A phenylalanine on a loop marks this site on the target, a glycosyltransferase family 4 protein from Actinomycetota. Around it lie a tryptophan, other hydrophobic side chains and several positive charges. Our starting point is a helical minibinder of 77 residues. All structures and outcomes here are computed, not measured.

Target: MQADVLFDATPLDRDHAARGIGAAVRGMAEGLAGLPDEQRPAFLIAGDGENAPLTPERYSVRWPHFRVRRLPDPWPMATIERHVRGLRPSLFHSTQAQLLPTGMPSVVTLYDLIPAAYPKLFLAGAGRRAEASAYRRWMKRLPDARLLLCISQETAADAVRLAGADPARVRVVPLAAPPAPLPAGEVPDDPYILMSGGLEPHKNPWPVVSALAMLPEPLRLVMTGPWGGRRVRLLRDYAHRAGVLHRVDLLGHVPASRLAALREGAVAVVVPSIKEGFGLPVLEAMEAGVPVIASDTPALREVGVDGPRYEDPFDTAGWADAIAEAWQEPEVRKAASIGGPSRAKQFSWDRTTELVTQAYDEVLAA

Starting binder: MRRRIRRRKRRRFRRIERRVFRLKRNPGLSRVEIFNRVFESVDDAVDFELVYLLIQFLLSNPDADDIIDDIIDFLLD

Predicted starting complex, target first:
């Protein structure tokens, strides 16, 4: 390799399970690819690297493709580790929240430690013992990284408290919003609040569904995201018992252009999570100038500051009051249309890239 | 068989309810603090997502005492 740094861009061309971090990896990769030649890292890519930046120095990871799509960690990570060991970079940037035992100095981007904060919700159960063991093994390695690049101050605090990281080796490197496509596609005629994202236990849709029952027709709740099985059934049953299932639109996955239209047309975007690593839905709604109602958690406050209305994630009446205000008071939407974009401008991939290159320079100088 | 498991789960949920209401008497505790204390006190191999949902409902609903049997029946379905 001629470049000092090897950036892991492999998530950009892997299965849909990597899409949760894909916006972060894409924004960082594109920012780094725009640097002058002498500052640009080499990129580790998957296959042809169709979705990775076209740069002079790209190294392909070859997978044993006959059965790769459904294989969990550690199988893909071991393949990446072997390729990094063969390339011998001066510095490896892991973008998948894991320190690989490559023998090279590494920086690791850390998105969250939510499973470590709520092990009973994410790691417990007989069917999860292998996953939990792998997660705990990877978490124990994190302090050995030259730097942990945490996407929020809350994630940085968790790295110290939950993973035992040295505070001197932790840096906060915020994300930015991915480029919003032109809005297109179907939105409801009736007023609605929007909740986007998965249904992992920390996403906490319950007070929002219950709040809908306290609010008059024709207000709807629109929910999007990649969901599966049991949690969707539980959500339907919950909404049915609350008497509001007929007012809930469970759209599942929607194209990014339709999500942009749904966001733009919403009374408010709601983010009732009990914990987040960064809070991209808050940032995306603020960039769009849409009212935001978010849980009063450190990461969501860090992104939103004065923009969102913050609520206790366990206080249904507070959520109902916040939603009613956003719906009924034109001043709320007007304020969001000015303050949201103003706050969102403080996040950029240029700033993220600057912080990432500062981290590279720090490690390479030591 | 199924009735025995259901009765055991119901007893567990009733213990959780009592813990939540005991802690709610303390005006110095936030709902999040109560959630964290109660959730951490459950240490057996139960369905922790249902435990989470029960505590969420108890903290979020001021009428939970009046309808607790209906809540538990919903969770046991």
């Amino acid at each position: 390799m001629q470049a000092d740094v090897l950036f892991d861009a492999t998530p950009l061309d892997r299965d849909h399970a990597a899409r949760g971090i894909g916006a972060a990896v894409r924004g960082m990769a594109e920012g780094l690819a725009g640097l002058p030649d002498e500052q640009r890292p080499a990129f580790l890519i998957a296959g042809d690297g169709e979705n990775a930046p076209l740069t002079p120095e790209r190294y392909s990871v070859r997978w044993p493709h006959f059965r790769v799509r459904r294989l969990p960690d550690p199988w893909p990570m071991a393949t990446i580790e072997r390729h990094v060991r063969g390339l011998r970079p001066s510095l490896f940037h892991s973008t998948q929240a894991q320190l690989l035992p490559t023998g090279m100095p590494s920086v690791v981007t850390l998105y969250d430690l939510i499973p470590a904060a709520y092990p009973k919700l994410f790691l417990a159960g007989a069917g999860r013992r292998a996953e939990a063991s792998a997660y705990r093994r990877w978490m124990k390695r994190l302090p050995d990284a030259r730097l942990l690049l945490c996407i929020s101050q809350e994630t940085a605090a968790d790295a110290v408290r939950l993973a035992g990281a040295d505070p001197a080796r932790v840096r906060v490197v915020p994300l930015a919003a991915p480029p919003a496509p032109l809005p297109a596609g179907e939105v409801p005629d009736d007023p609605y609040i929007l909740m986007s994202g998965g249904l992992e236990p920390h996403k906490n849709p319950w007070p929002v569904v219950s709040a809908l029952a306290m609010l008059p027709e024709p207000l709807r709740l629109v929910m999007t995201g990649p969901w599966g099985g049991r949690r969707v059934r539980l959500l339907r049953d919950y909404a049915h018992r609350a008497g509001v299932l007929h007012r809930v639109d469970l759209l599942g996955h929607v194209p990014a252009s339709r999500l942009a239209a749904l966001r733009e047309g919403a009374v408010a975007v709601v983010v009732p999570s009990i914990k987040e690593g960064f809070g991209l839905p808050v940032l995306e709604a603020m960039e769009a100038g849409v009212p935001v109602i978010a849980s009063d958690t450190p990461a969501l406050r860090e992104v939103g500051v004065d923009g969102p209305r913050y609520e206790d994630p366990f206080d249904t009446a507070g959520w109902a009051d916040a939603i009613a205000e956003a719906w009924q008071e034109p001043e709320v939407r007007k304020a969001a249309s000015i303050g949201g974009p103003s706050r969102a401008k403080q996040f950029s991939w240029d700033r993220t890239t600057e912080l990432v290159t500062q981290a590279y320079d720090e490690v390479l100088a030591a | 068989m199924r009735r025995r498991i259901r009765r055991r789960k119901r007893r567990r949920f009733r213990r959780i309810e009592r813990r939540v209401f005991r802690l709610k008497r303390n005006p110095g505790l936030s709902r999040v603090e109560i959630f964290n204390r109660v959730f951490e006190s459950v240490d057996d191999a139960v369905d922790f997502e249902l435990v989470y949902l029960l505590i969420q409902f108890l903290l979020s609903n001021p009428d939970a005492d009046d309808i607790i049997d209906d809540i538990i029946d919903f969770l046991l379905d």

That phenylalanine is the target's F314. Throughout, residues numbered above 100 belong to the target and the rest to the binder. Each variant is built on the best design so far, the template, and compared with it.

## F39→E and Y52→N

F39 on helix 2 rests against the target's K120 and L121. Y52 on helix 3 touches L121 and W206 and hydrogen-bonds to N204. Does the binder attach better after F39→E and Y52→N?

Result: No, it is predicted to attach far less well. Both new side chains touch only L121. Trading aromatic rings for smaller polar groups probably leaves this greasy surface poorly covered, though either swap could be responsible.

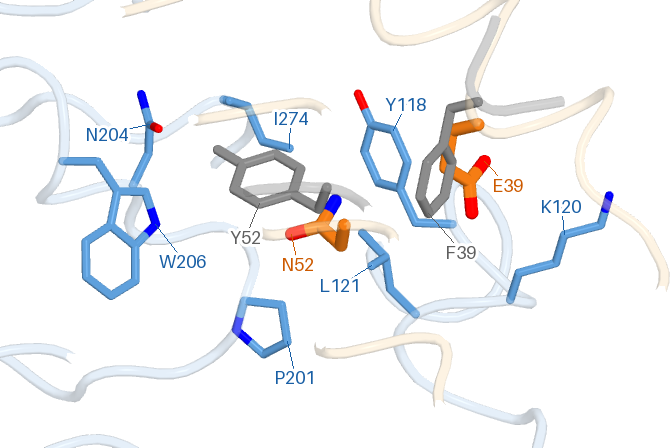
Y52→N and F39→E near the target's K120, L121 and W206, with old side chains gray, new ones orange and target residues blue. Each close-up shows one of several predicted models, with close polar atoms joined by dashes; some don't hold up in repeat predictions, and the text doesn't count them.

## Y52→T and Q56→H

Q56, a turn along from Y52, lies against W206 and F314 and hydrogen-bonds to N204 and the P313 backbone. Is there any binding benefit from Y52→T with Q56→H?

Result: None; the pair is a predicted liability. H56 keeps W206 and F314, adds P207 and hydrogen-bonds to Y238, but T52 only grazes L121. Threonine may be too short, and neither position now bonds to N204.

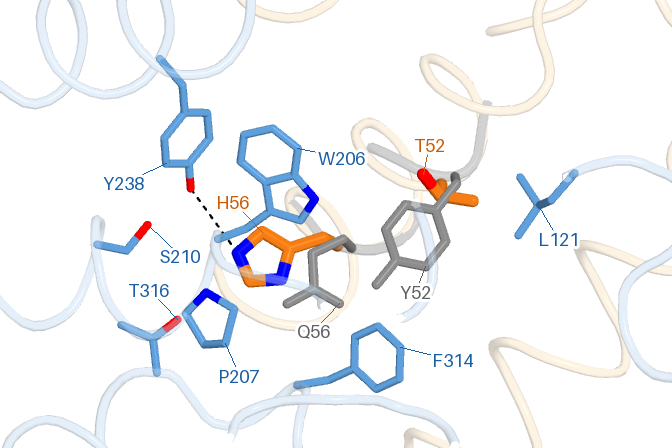
Q56→H and Y52→T with the target's L121, W206, Y238 and F314.

## F35→K and D43→E

F35 on helix 2 leans on F314, while the loop residue D43 just brushes K120. Would we expect a variant with F35→K and D43→E to bind less well?

Result: Yes, much weaker binding is expected. K35 still meets F314, but E43 finds no lasting partner, and R31 and V32 lose some nearby packing. A flexible, charged lysine is probably a poor substitute for a ring beside F314.

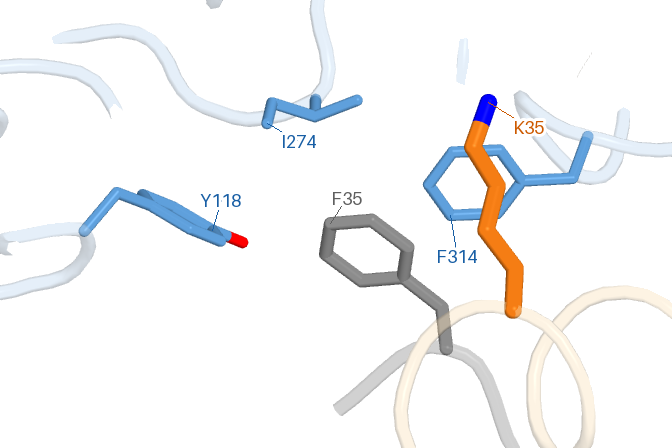
F35→K beside the target's Y118, I274 and F314.

## V32→M and N61→H

V32 on helix 2 touches P313 and F314, and N61, in a loop, has no consistent partner. Should V32→M with N61→H count as a downgrade?

Result: No, it is a predicted upgrade, and this variant becomes the template. M32 keeps F314 and trades P313 for I274, while H61 hydrogen-bonds to S210. Methionine's longer hydrophobic reach may help, as may the new bond.

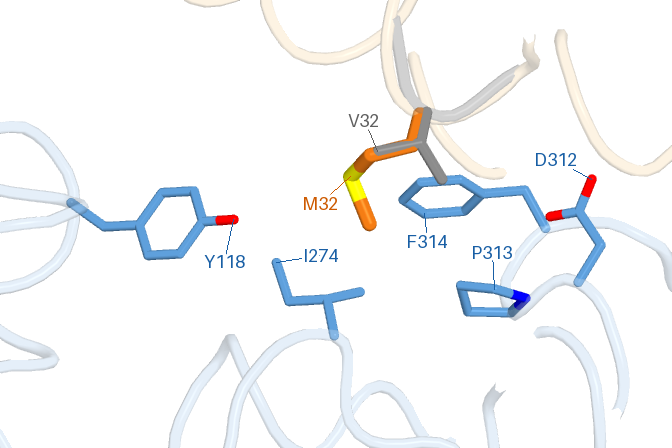
V32→M among the target's I274, P313 and F314.

## L50→Y and Y52→K

L50 on helix 3 sits against L234. Y52 now spans L121, N204, W206 and I274. If built, would a variant with L50→Y and Y52→K beat the template?

Result: Probably not; it is predicted to fall short. Y50 still meets L234. K52 keeps L121 and the N204 hydrogen bond but loses W206 and I274. Positive charge may be unwelcome on this largely nonpolar patch, although the bulkier Y50 could also contribute.

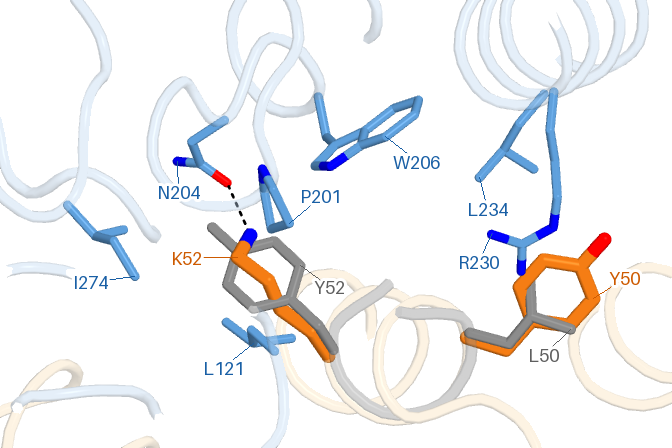
Y52→K and L50→Y near the target's L121, N204, W206 and L234.

## F39→L and Q56→F

F39 covers K120 and L121, and Q56 lies against W206 and F314. Do F39→L and Q56→F improve attachment?

Result: Yes, the binder is predicted to attach better, and both swaps join the template. F56 touches W206, P207 and F314. L39 contacts Y118 and L121, while its neighbors F35 and N36 also engage Y118. A nonpolar ring plausibly suits the target's cluster of rings better than an amide does, but the swaps cannot be credited separately.

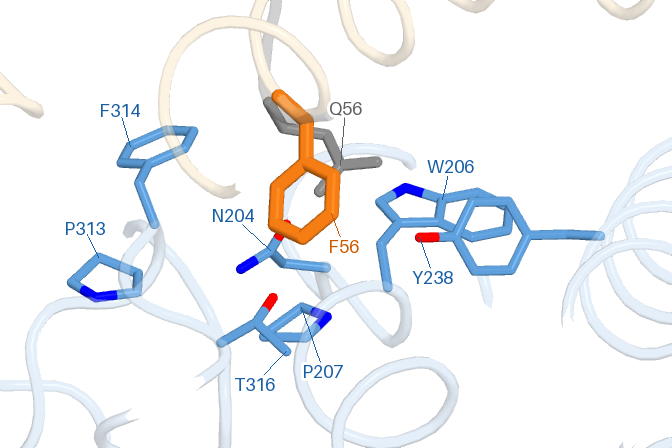
Q56→F with the target's W206, P207 and F314.

## R31→W and F56→L

R31 on helix 2 lies along D312, F314 and D315, forming a salt bridge with D312. F56 touches W206, P207 and F314. Do R31→W and F56→L bring any benefit?

Result: None; they are a large predicted liability. W31 loses D312, L56 loses P207, and helix 2 gives up its contacts with Y118. The likely costs are an uncharged side chain beside the target's aspartates and less surface at position 56.

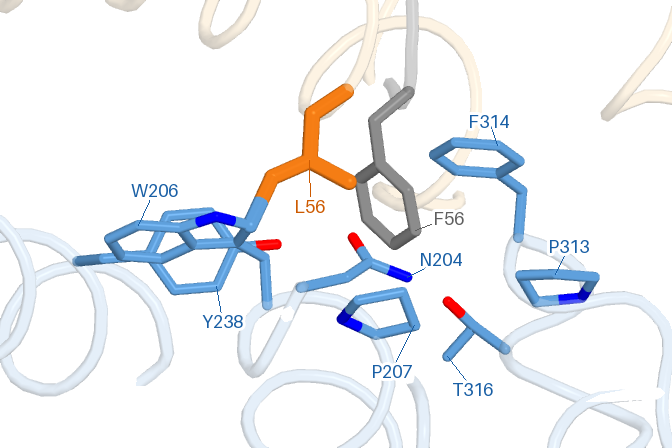
F56→L with the target's W206, P207 and F314.

## S41→A and E49→D

S41 on helix 2 skims K120. E49 on helix 3 touches P201 and forms salt bridges with R230 and R231. Should we anticipate weaker binding with S41→A and E49→D?

Result: No, comparable binding is predicted, so the template stays. A41 remains peripheral. D49 loses P201 but keeps the salt bridges, suggesting that charge matters more than length here.

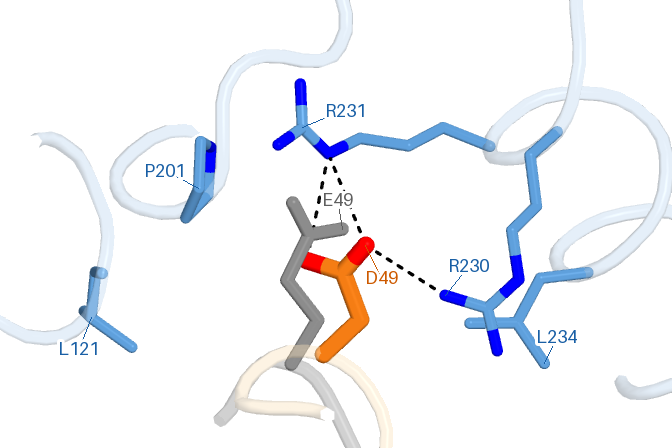
E49→D near the target's P201, R230 and R231.

## N36→Y and E49→D

N36 on helix 2 hydrogen-bonds to Y118, and E49 pairs with R230 and R231. Is N36→Y with E49→D a step down?

Result: No, it is predicted to be a lateral move, and is not kept. Y36 packs against Y118, perhaps making up for the lost hydrogen bond, and D49 again holds the arginines.

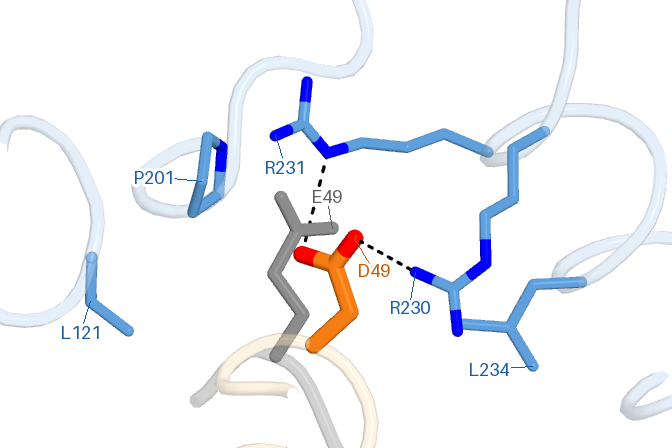
E49→D with the target's R230, R231 and L234.

## L39→Y and E49→V

L39 touches Y118 and L121 and makes a backbone hydrogen bond to K120. E49 faces R230 and R231. Would L39→Y with E49→V beat the template?

Result: Probably not; predicted binding is weaker. Y39 adds hydrogen bonds to the target's backbone, but V49 only grazes its surroundings and cannot form salt bridges. Since aspartate was tolerated, the missing charge is the likelier cause.

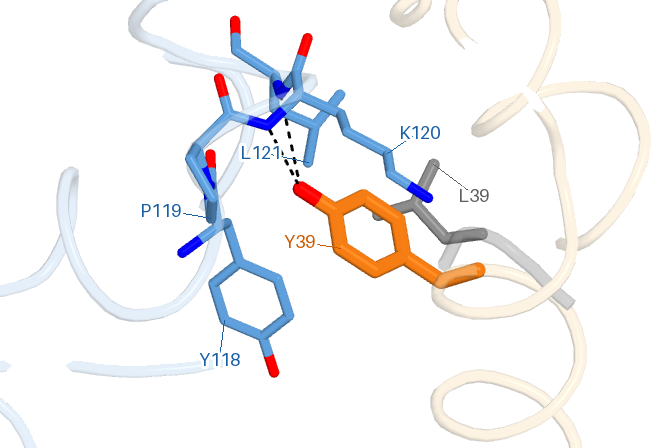
L39→Y beside the target's Y118, K120 and L121.

## V42→A and E49→D

V42, in a loop, hydrogen-bonds to K120 through its backbone, and E49 pairs with the arginines. Does the binder attach better after V42→A and E49→D?

Result: No, the prediction is about as before, and the template stands. D49 keeps its salt bridges and A42 keeps the backbone bond, which presumably needs no particular side chain.

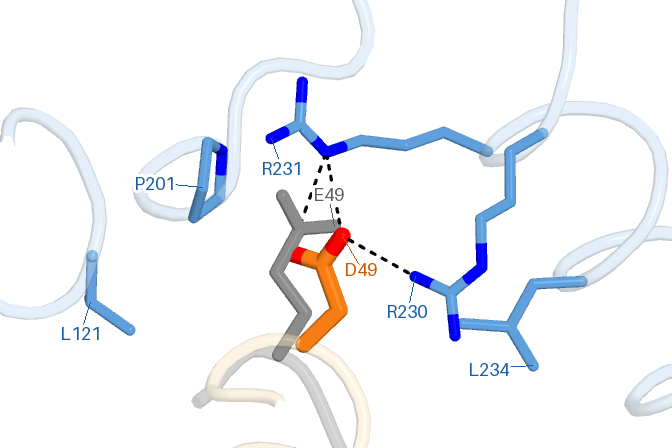
E49→D facing the target's R230 and R231.

## Y52→H and S60→N

Y52 touches L121, P201, N204, W206 and I274. S60 on helix 3 makes only glancing contact with F314 and T316. Is there any gain from Y52→H and S60→N?

Result: No predicted benefit and no harm, so neither is kept. H52 retains W206 and hydrogen-bonds to N204 and the P201 backbone. N60 bonds to T316 and the F314 backbone. These polar contacts may offset the lost packing.

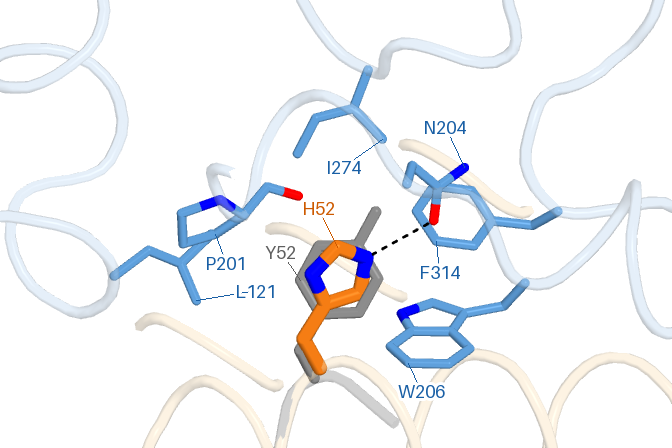
Y52→H among the target's P201, N204 and W206.

## E40→S and Y52→Q

E40 on helix 2 makes a backbone hydrogen bond to K120, and Y52 spans the patch from L121 to W206. Would we expect weaker binding from E40→S and Y52→Q?

Result: No, similar binding is expected, leaving the template unchanged. S40 preserves the backbone bond. Q52 touches L121 and P201 and, like histidine, hydrogen-bonds to the P201 backbone. A ring therefore seems optional if an uncharged side chain can reach that far.

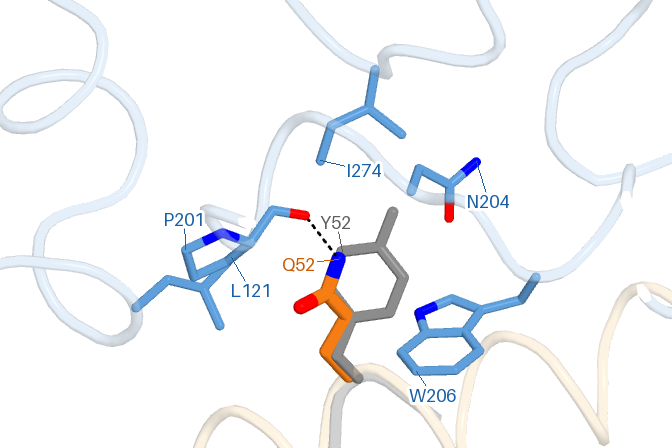
Y52→Q near the target's L121, P201 and N204.

## What this target wants

The best design carries V32→M, F39→L, Q56→F and N61→H. It is predicted to bind far better than the start, with a confidently modelled interface, although the H61 bond to S210 is not among its final contacts.

Final binder: MRRRIRRRKRRRFRRIERRVFRLKRNPGLSRMEIFNRVLESVDDAVDFELVYLLIFFLLSHPDADDIIDDIIDFLLD

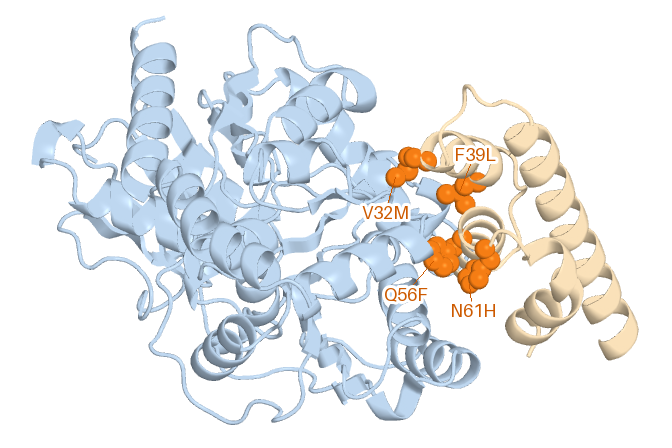
The final complex, with the target pale blue, the binder pale orange and side chains that differ from the start as orange spheres.

The predictions favor hydrophobic cover around the target's F314 and W206, supplied by the binder's M32, F35, L53, F56 and L59. L39 covers Y118 and L121, while F57 and F74 lie against Y238 and R241. Position 52 suits tyrosine, with histidine or glutamine as apparent alternatives. Charges should complement the target: arginine at 31 for D312, and glutamate or aspartate at 49 for R230 and R231. Positions 40 to 42 appear to accept smaller side chains.

Because the swaps came in pairs, the cautions are inferences. The predictions argue against charge at 35, 39 or 52, short side chains at 52, leucine in place of F56, and removing the charge at 31 or 49.